Designing a minibinder against the flagellar chaperone FliS

The surface our binder covers is a largely helical face of FliS, a flagellar secretion chaperone from Alcaligenaceae. Leucines and a tryptophan lie along it, bordered by charged side chains and loops.

Here is the target: MQGFGSFGARAYASVGVETKVTSSNPHALVLMLFDGALDSVQRALVCLEEKDIPGKAKAIVRADRIISEGLRASLDPSTGGQLAERLEALYDYMSRRLVVANAGNDPDALLEVQKLLRELRGAWAEISPTAQAA

And here is the starting binder, a 72-residue helical protein: METEEEKKKREEMKKLFKELEKKAEEIIKEHGLSEWRFLVKIYNIFQQGARTGDPEAVKRDFEEAMEAMIRR

In silico complex, binder last:
């Protein structure tokens, strides 16, 4: 039974699935993952300003899942082995910075991750999608 | 099942990716620029090329990205 509704679907959507059923355009999928991570980091910053520590932690965990499970899973070594490895290292760095931010309530670490995500998202978006393929 | 022609095109594309990847590494080192922006652009170009199977588009997009990086 697929009985758990929007609650379960939302949680599932916020965490990458190892075997994806959908055939979304990979360009759009990656862009959506960047946007989701940025939204979560921004949420964490707001929560810190409001002294909402539980909310901050929840937002950081979501951002970390998107980066370490979503963005990392989108990398295909056969497409560009050294490029994929370097991007994976960057995503791992951002994940470690999020752990630091969470443990220490450190807005500077969050701002650093936000800046990186904005740069990556912007650069990704500058390449026009050409795929009409599944 | 992959046809002989499809396999040949895939191997040619992988060879092109390896060649361009090496060129990208040299340019990043030479210019000392924001590596991450450049790397993610090139990865996007390669990902799309792997799906379309169009090596000329990959070369063109790569050259445009290199030109933009060097000019800045």
């Amino acid at each position: 039974m697929q009985g758990f509704g929007s609650f379960g679907a939302r949680a599932y959507a916020s965490v990458g699935v190892e075997t994806k059923v959908t055939s979304s355009n990979p360009h759009a999928l990656v862009l959506m993952l960047f946007d989701g991570a940025l939204d979560s980091v921004q949420r964490a910053l707001v929560c810190l300003e409001e002294k909402d520590i539980p909310g901050k932690a929840k937002a950081i965990v979501r951002a970390d899942r998107i980066i370490s499970e979503g963005l990392r899973a989108s990398l295909d070594p056969s497409t560009g082995g050294q490029l994929a490895e370097r991007l994976e290292a960057l995503y791992d760095y951002m994940s470690r910075r999020l752990v630091v931010a969470n443990a220490g309530n450190d807005p500077d670490a969050l701002l650093e991750v936000q800046k990186l995500l904005r740069e990556l998202r912007g650069a990704w978006a500058e390449i026009s999608p050409t795929a009409q393929a599944a | 099942m992959e046809t002989e022609e499809e396999k040949k095109k895939r191997e040619e594309m992988k060879k092109l990716f390896k060649e361009l990847e090496k060129k990208a590494e040299e340019i990043i080192k030479e210019h000392g620029l924001s590596e991450w922006r450049f790397l993610v652009k090139i990865y996007n170009i390669f990902q799309q090329g792997a799906r379309t199977g169009d090596p000329e588009a990959v070369k063109r997009d790569f050259e445009e990205a290199m030109e933009a990086m060097i000019r800045r």

All the structures and binding effects we discuss are computed, and none has been tested experimentally. Each trial mutates the best binder so far, which we call the reference.

We begin with E25L+N44A. The binder's Glu25 forms a salt bridge with the target's Arg86, and its Asn44 hydrogen-bonds to the backbone of target Trp124. Introducing the pair increases predicted affinity, so it becomes the reference. Leu25 lies against target Gln82 and Arg86, and Ala44 against Trp124 and Ile127. Nonpolar contact may repay the lost polar bonds, though we cannot apportion the credit.

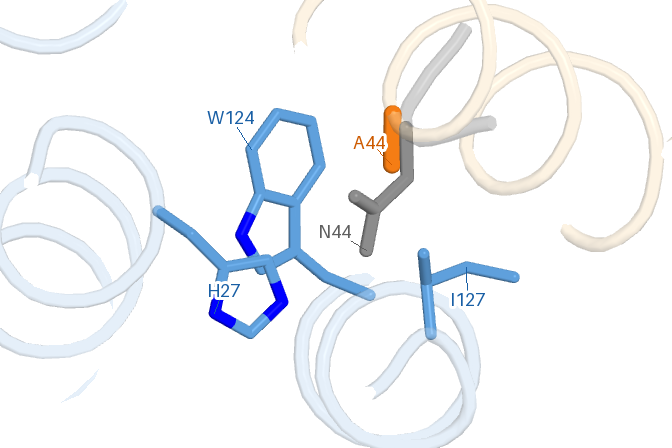
N44A beside target His27, Trp124 and Ile127, with the old side chain gray, the new one orange and target residues blue. Only one of the repeated predictions is pictured each time, with dashes for its possible hydrogen bonds; only those that persist from model to model count as bonds in the text.

Trial 2 is E35D+Y43W. Binder Glu35 can pair with target Arg86, while Tyr43 nestles among the target's Leu75, Leu87 and Trp124 and hydrogen-bonds to the Asp76 backbone. The computed outcome is strongly negative for binding. Asp35 seems too short for the salt bridge, and Trp43 keeps nonpolar neighbors but lacks the hydroxyl for that hydrogen bond.

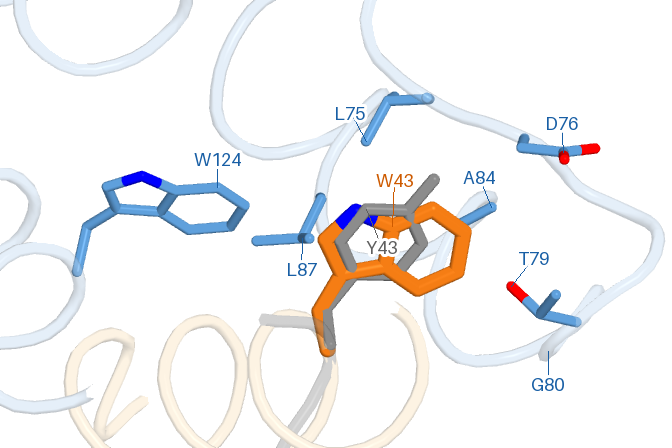
Y43W among target Leu75, Asp76, Leu87 and Trp124.

Next comes W36P+V40M. Binder Trp36 rests on target Arg86 and Leu90, and Val40 on Leu87, Leu120 and Trp124. Judged against the reference, the pair confers improved predicted binding, and we keep it. Pro36, near the start of the second helix where proline is usually tolerated, meets target Leu90, Leu116 and Leu120. Met40 extends to Phe34 and Ala123 on the target, probably filling the pocket better.

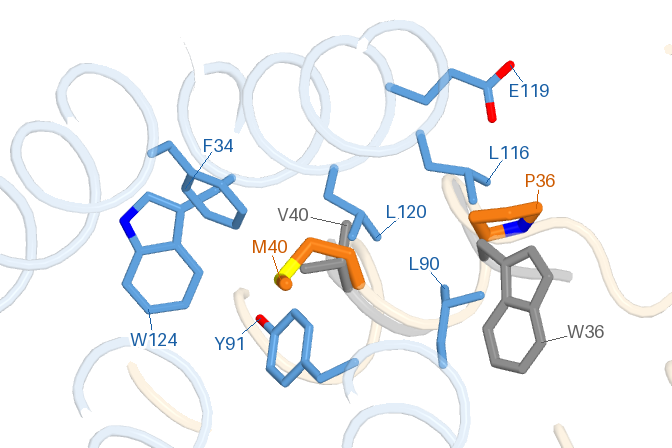
V40M+W36P with target Phe34, Leu90, Leu116, Leu120 and Trp124.

In E21L+R37N, binder Glu21 starts out hydrogen-bonded to the target backbone from Gly81 to Leu83, and Arg37 leans on target Glu119. These mutations decrease predicted affinity. Asn37 finds the Glu119 backbone, but Leu21 merely touches Gln82 and Leu83. A leucine side chain cannot hydrogen-bond, which may be the cost.

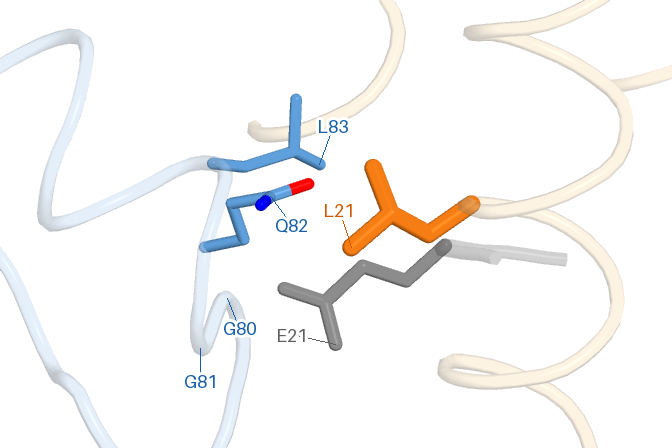
E21L beside target Gly80, Gly81, Gln82 and Leu83.

Trial 5 is F38A+A50K. Binder Phe38 has no lasting contact with FliS, and Ala50 only grazes target Met1 and Thr79. The computed result is positive for binding, and both carry forward. Ala38 stays out of contact, while Lys50 forms a salt bridge with target Asp76, hydrogen-bonds to Ser78 and touches Thr79. That makes the lysine the likelier contributor.

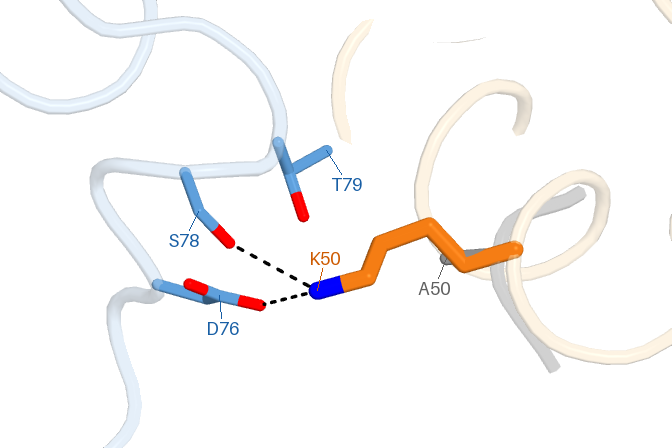
A50K with target Asp76, Ser78 and Thr79.

Now consider M40E+I45Y. Binder Met40 occupies the pocket around target Phe34, and Ile45 lies on target Ile127. Against the reference, predicted binding is greatly diminished. Tyr45 still touches Ile127, but Glu40 loses Phe34 and Leu87. Placing a carboxylate in such greasy surroundings is probably expensive.

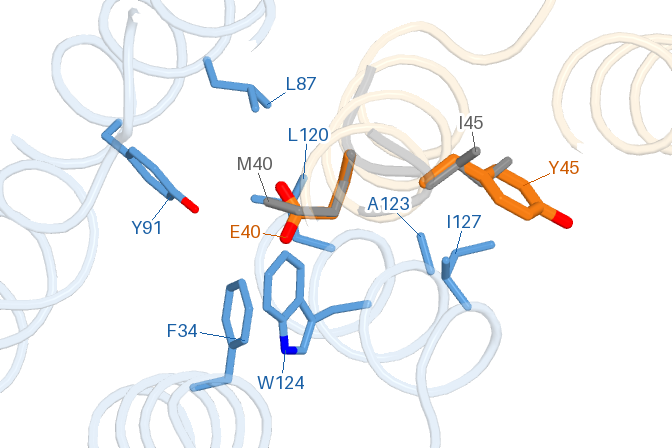
M40E+I45Y with target Phe34, Leu87, Leu120, Trp124 and Ile127.

Trial 7 combines E21N+I45Y+F46H+Q47H. Besides the familiar Glu21 and Ile45, it replaces binder Phe46, which covers target Thr79 and Leu83, and Gln47, which hydrogen-bonds to Asp76 and Thr79. Predicted affinity drops sharply. The model cannot place this binder with confidence, so we have no new contacts to interpret and no single mutation to blame.

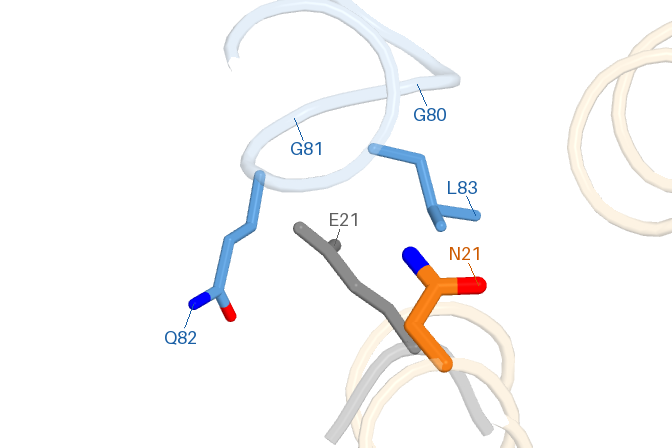
E21N near target Gly80, Gly81, Gln82 and Leu83.

With E21S+Q48V, we revisit binder Glu21 and change Gln48, which touches target Ile127 and hydrogen-bonds to the Ser128 backbone. The computed outcome is essentially flat, and the reference stands. Val48 only brushes the target, while Ser21 finds a backbone hydrogen bond at Gly80. A small polar residue can apparently stand in for this glutamate.

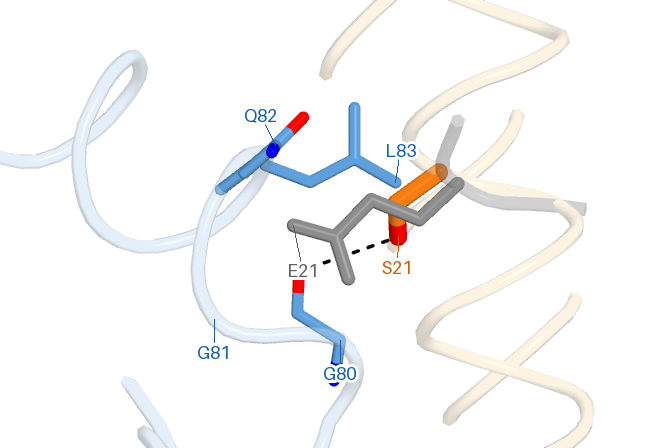
E21S beside target Gly80, Gly81, Gln82 and Leu83.

Trial 9, M40L+K41M, changes the binder's pocket methionine along with Lys41, which forms a salt bridge with target Glu126. The pair confers weaker predicted binding. Leu40 keeps most of the pocket but loses target Ala123. Met41 touches Ala123, Glu126 and Ile127 but carries no charge. Either the altered fit or the missing lysine could be responsible.

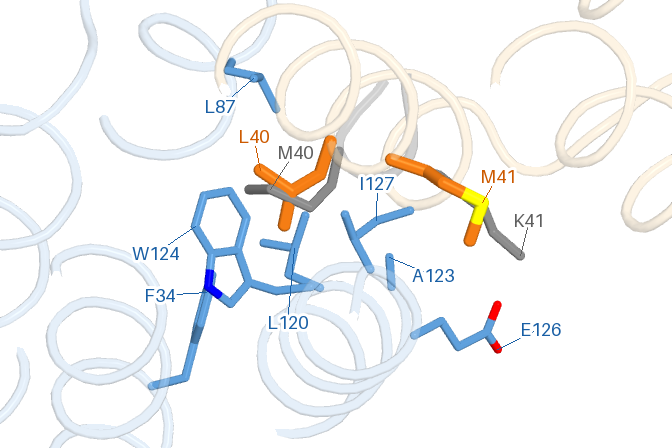
M40L+K41M with target Phe34, Ala123, Glu126 and Ile127.

Next is Y43V+K50H. Both binder residues engage target Asp76, the tyrosine through its backbone and the lysine through its charge. Introducing these mutations lowers predicted affinity. Val43 reaches only target Leu83 and Leu87, and His50 only Thr79. Both links to Asp76 are gone, presumably because the replacements lack the reach and chemistry.

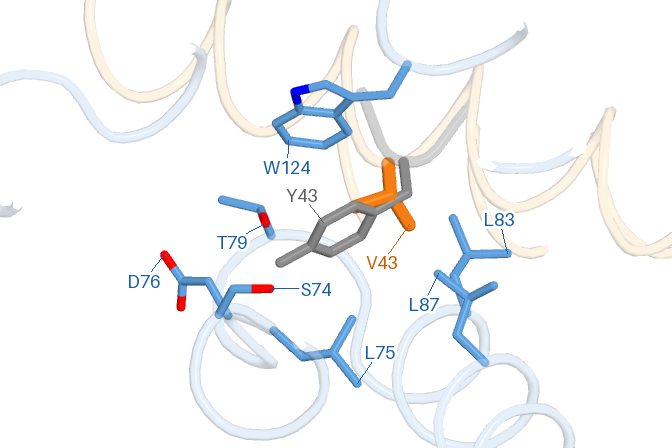
Y43V with target Leu75, Asp76, Leu83, Leu87 and Trp124.

Trial 11 is E2L+S34N+R37Y+D61Q. Binder Glu2 and Asp61 make no stable target contact, while Ser34 hydrogen-bonds to target Glu119 and Arg37 pairs with its charge. The computed effect on binding is positive, giving us a new reference. Asn34 keeps the hydrogen bond, and positions 2 and 61 remain uninvolved. Tyr37 lies across target Ala123 and Glu126 and hydrogen-bonds to the latter, a plausible source of the gain.

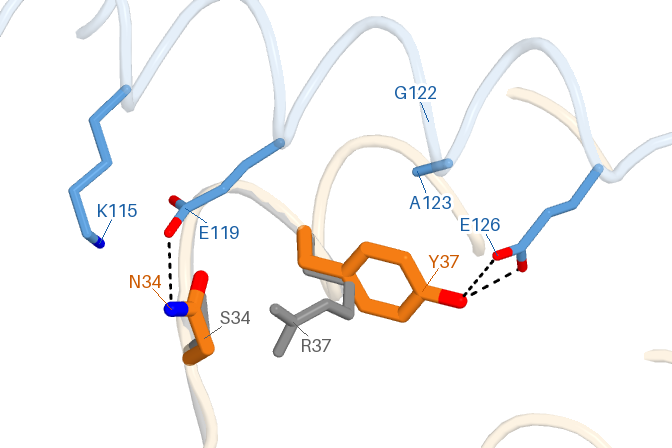
R37Y+S34N with target Glu119, Ala123 and Glu126.

Then we have F17H+N34Q+E35S+F46L. Binder Phe17 and Phe46 both rest on target Thr79, Asn34 bonds to Glu119, and Glu35 pairs with Arg86. Compared with the reference, the set confers much poorer predicted binding. His17, Gln34 and Leu46 scarcely reach the target, and Ser35 has no lasting contact. The losses probably add up.

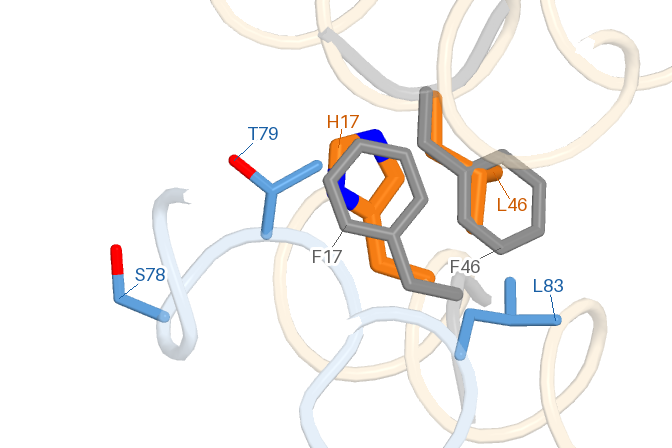
F46L+F17H near target Ser78, Thr79 and Leu83.

In A44L+R51G, binder Ala44 sits against target Trp124 and Ile127, and Arg51 only skims Pro26, Gln132 and Ala133. The mutations greatly decrease predicted affinity. Leu44 keeps the same neighbors, but elsewhere binder Met40 loses target Phe34 and Tyr43 loses Trp124. The bulkier side chain may wedge the helix away, and Gly51, now out of contact, may also destabilize it.

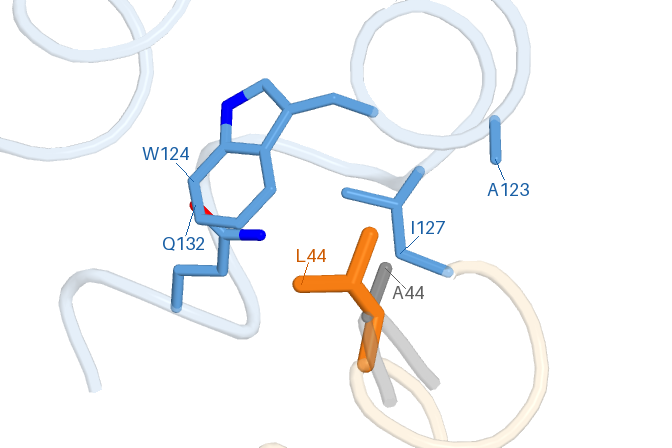
A44L with target Ala123, Trp124, Ile127 and Gln132.

Trial 14 is K23E+K59R, at binder lysines that have no steady partner on FliS. Computed binding is about level, so the reference stays. Neither replacement engages the target, which likely explains the indifference.

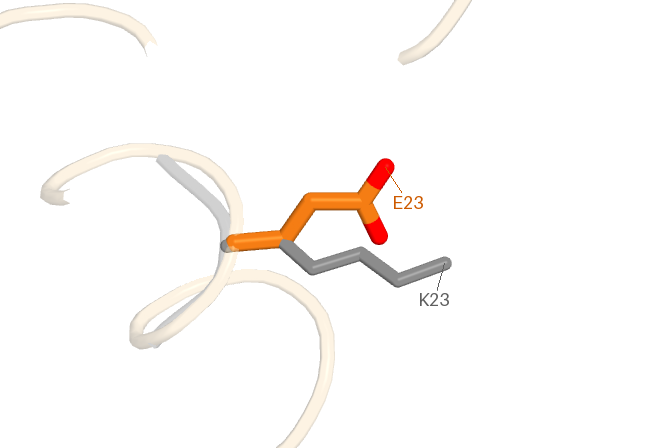
K23E, with no target residue close enough to draw.

For R10K+R51E, binder Arg10 has no regular target contact, and Arg51 is at the fringe near target Pro26. The pair confers no appreciable change in predicted binding and is not kept. Neither new residue holds on to the target, suggesting that charge at position 51 matters little.

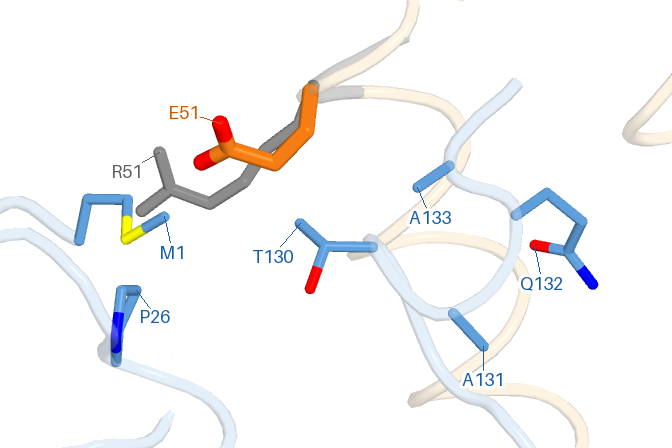
R51E near target Pro26, Thr130, Gln132 and Ala133.

Trial 16, A44V+F46L, returns to the binder's alanine against target Trp124 and Ile127 and its phenylalanine over Thr79 and Leu83. Introducing the pair reduces predicted affinity. Val44 keeps its neighbors, while Leu46 nearly loses contact. As in the Leu44 trial, binder Met40 slips off target Phe34 and Phe17 off Thr79, again suggesting little room at position 44.

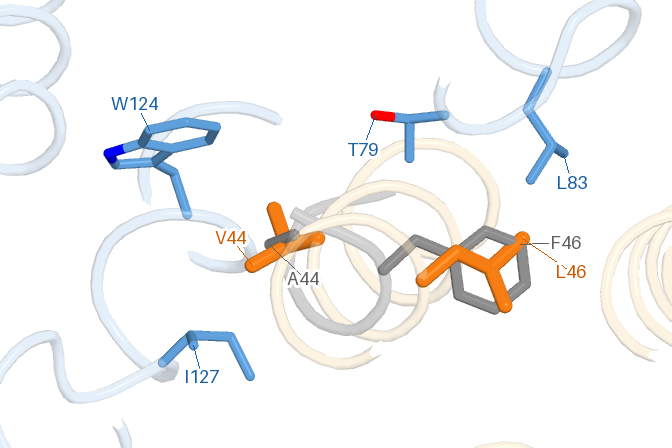
A44V+F46L with target Thr79, Leu83, Trp124 and Ile127.

Now take Y37R+M40A+Q48L+R51E. Binder Tyr37 bonds to target Glu126, Met40 fills the pocket, Gln48 bonds to the Ser128 backbone, and Arg51 is peripheral. The computed outcome is negative for binding. Arg37 forms a salt bridge with Glu126, and Leu48 and Glu51 touch target Pro129 and Pro26, respectively. Ala40 retains only Leu120, so the emptied pocket is a likely cost.

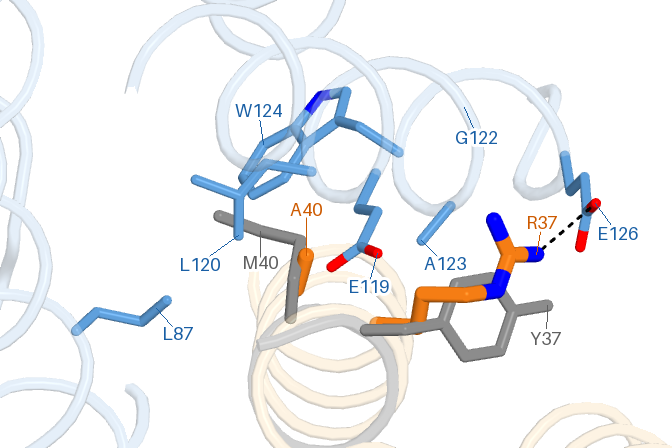
M40A+Y37R with target Leu87, Leu120, Ala123, Trp124 and Glu126.

In F17L+Y37R, binder Phe17 starts on target Thr79, and Tyr37 on Ala123 and Glu126. Judged against the reference, predicted binding is diminished. Leu17 has no persistent contact, and this time Arg37 only grazes target Glu119 and Ala123. The rings seem to hold these surfaces more steadily than their replacements.

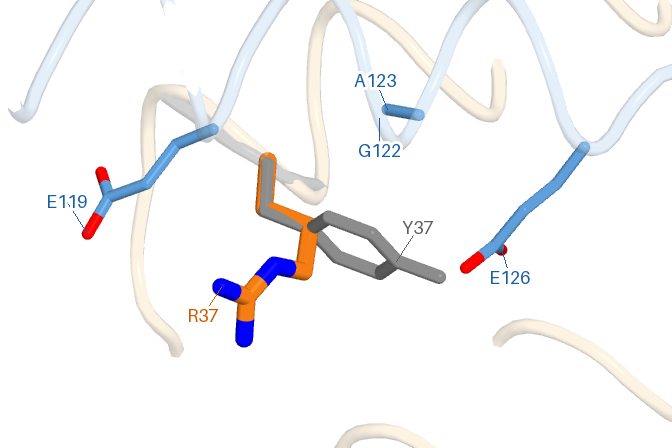
Y37R near target Glu119, Gly122, Ala123 and Glu126.

Trial 19 is F46T+Q48L. Binder Phe46 covers target Thr79 and Leu83, and Gln48 bonds to the Ser128 backbone. These mutations decrease predicted affinity. Thr46 hardly reaches Thr79, and Leu48 touches target Ile127 and Pro129 without the hydrogen bond. Since the earlier valine at 48 was tolerated, the missing ring is the stronger suspect.

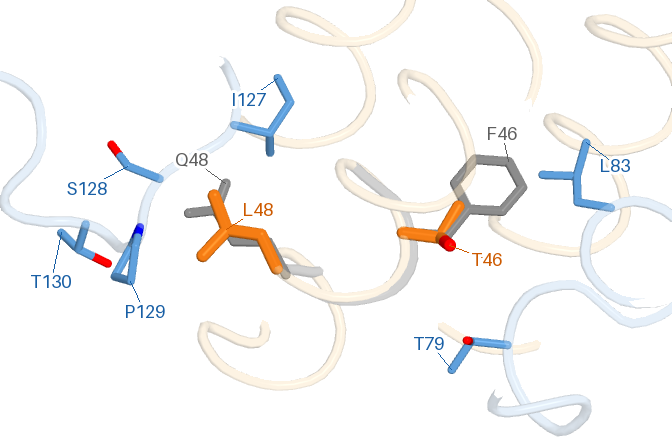
Q48L+F46T with target Thr79, Leu83, Ile127, Ser128 and Pro129.

The best design is therefore the reference from trial 11, carrying E2L+E25L+S34N+W36P+R37Y+F38A+V40M+N44A+A50K+D61Q. Its modeled interface is confident, and it is predicted to bind far better than the start.

Here is its sequence: MLTEEEKKKREEMKKLFKELEKKALEIIKEHGLNEPYALMKIYAIFQQGKRTGDPEAVKRQFEEAMEAMIRR

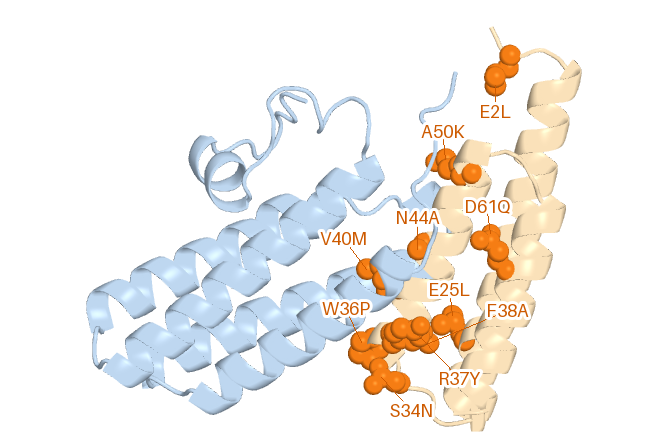
The final complex, with the target pale blue, the binder pale orange and side chains that differ from the start as orange spheres.

So what does FliS want? The predictions favor a binder whose second helix carries the interface. At binder position 40 they favor a long, flexible, nonpolar methionine reaching target Phe34, and at 44 a small alanine against Trp124 and Ile127. At 43 they favor tyrosine, which combines packing with a hydrogen bond to the target's Asp76 backbone. Phenylalanines at 17 and 46 cover target Thr79, while Pro36 and Leu25 on the binder add nonpolar contact.

Around that core, the models favor matched polar partners: binder Lys50 for target Asp76, Glu35 for Arg86, Asn34 for Glu119, and Tyr37 and Lys41 for Glu126. Binder position 21 suits glutamate or serine bonding to the target backbone, while 10, 23, 51 and 59 look more permissive.

The predictions argue against charge or shorter side chains at binder position 40, extra bulk at 44, and replacing the aromatics at 17, 37, 43 and 46. Every mutation was tried in company, so each of these preferences remains an inference.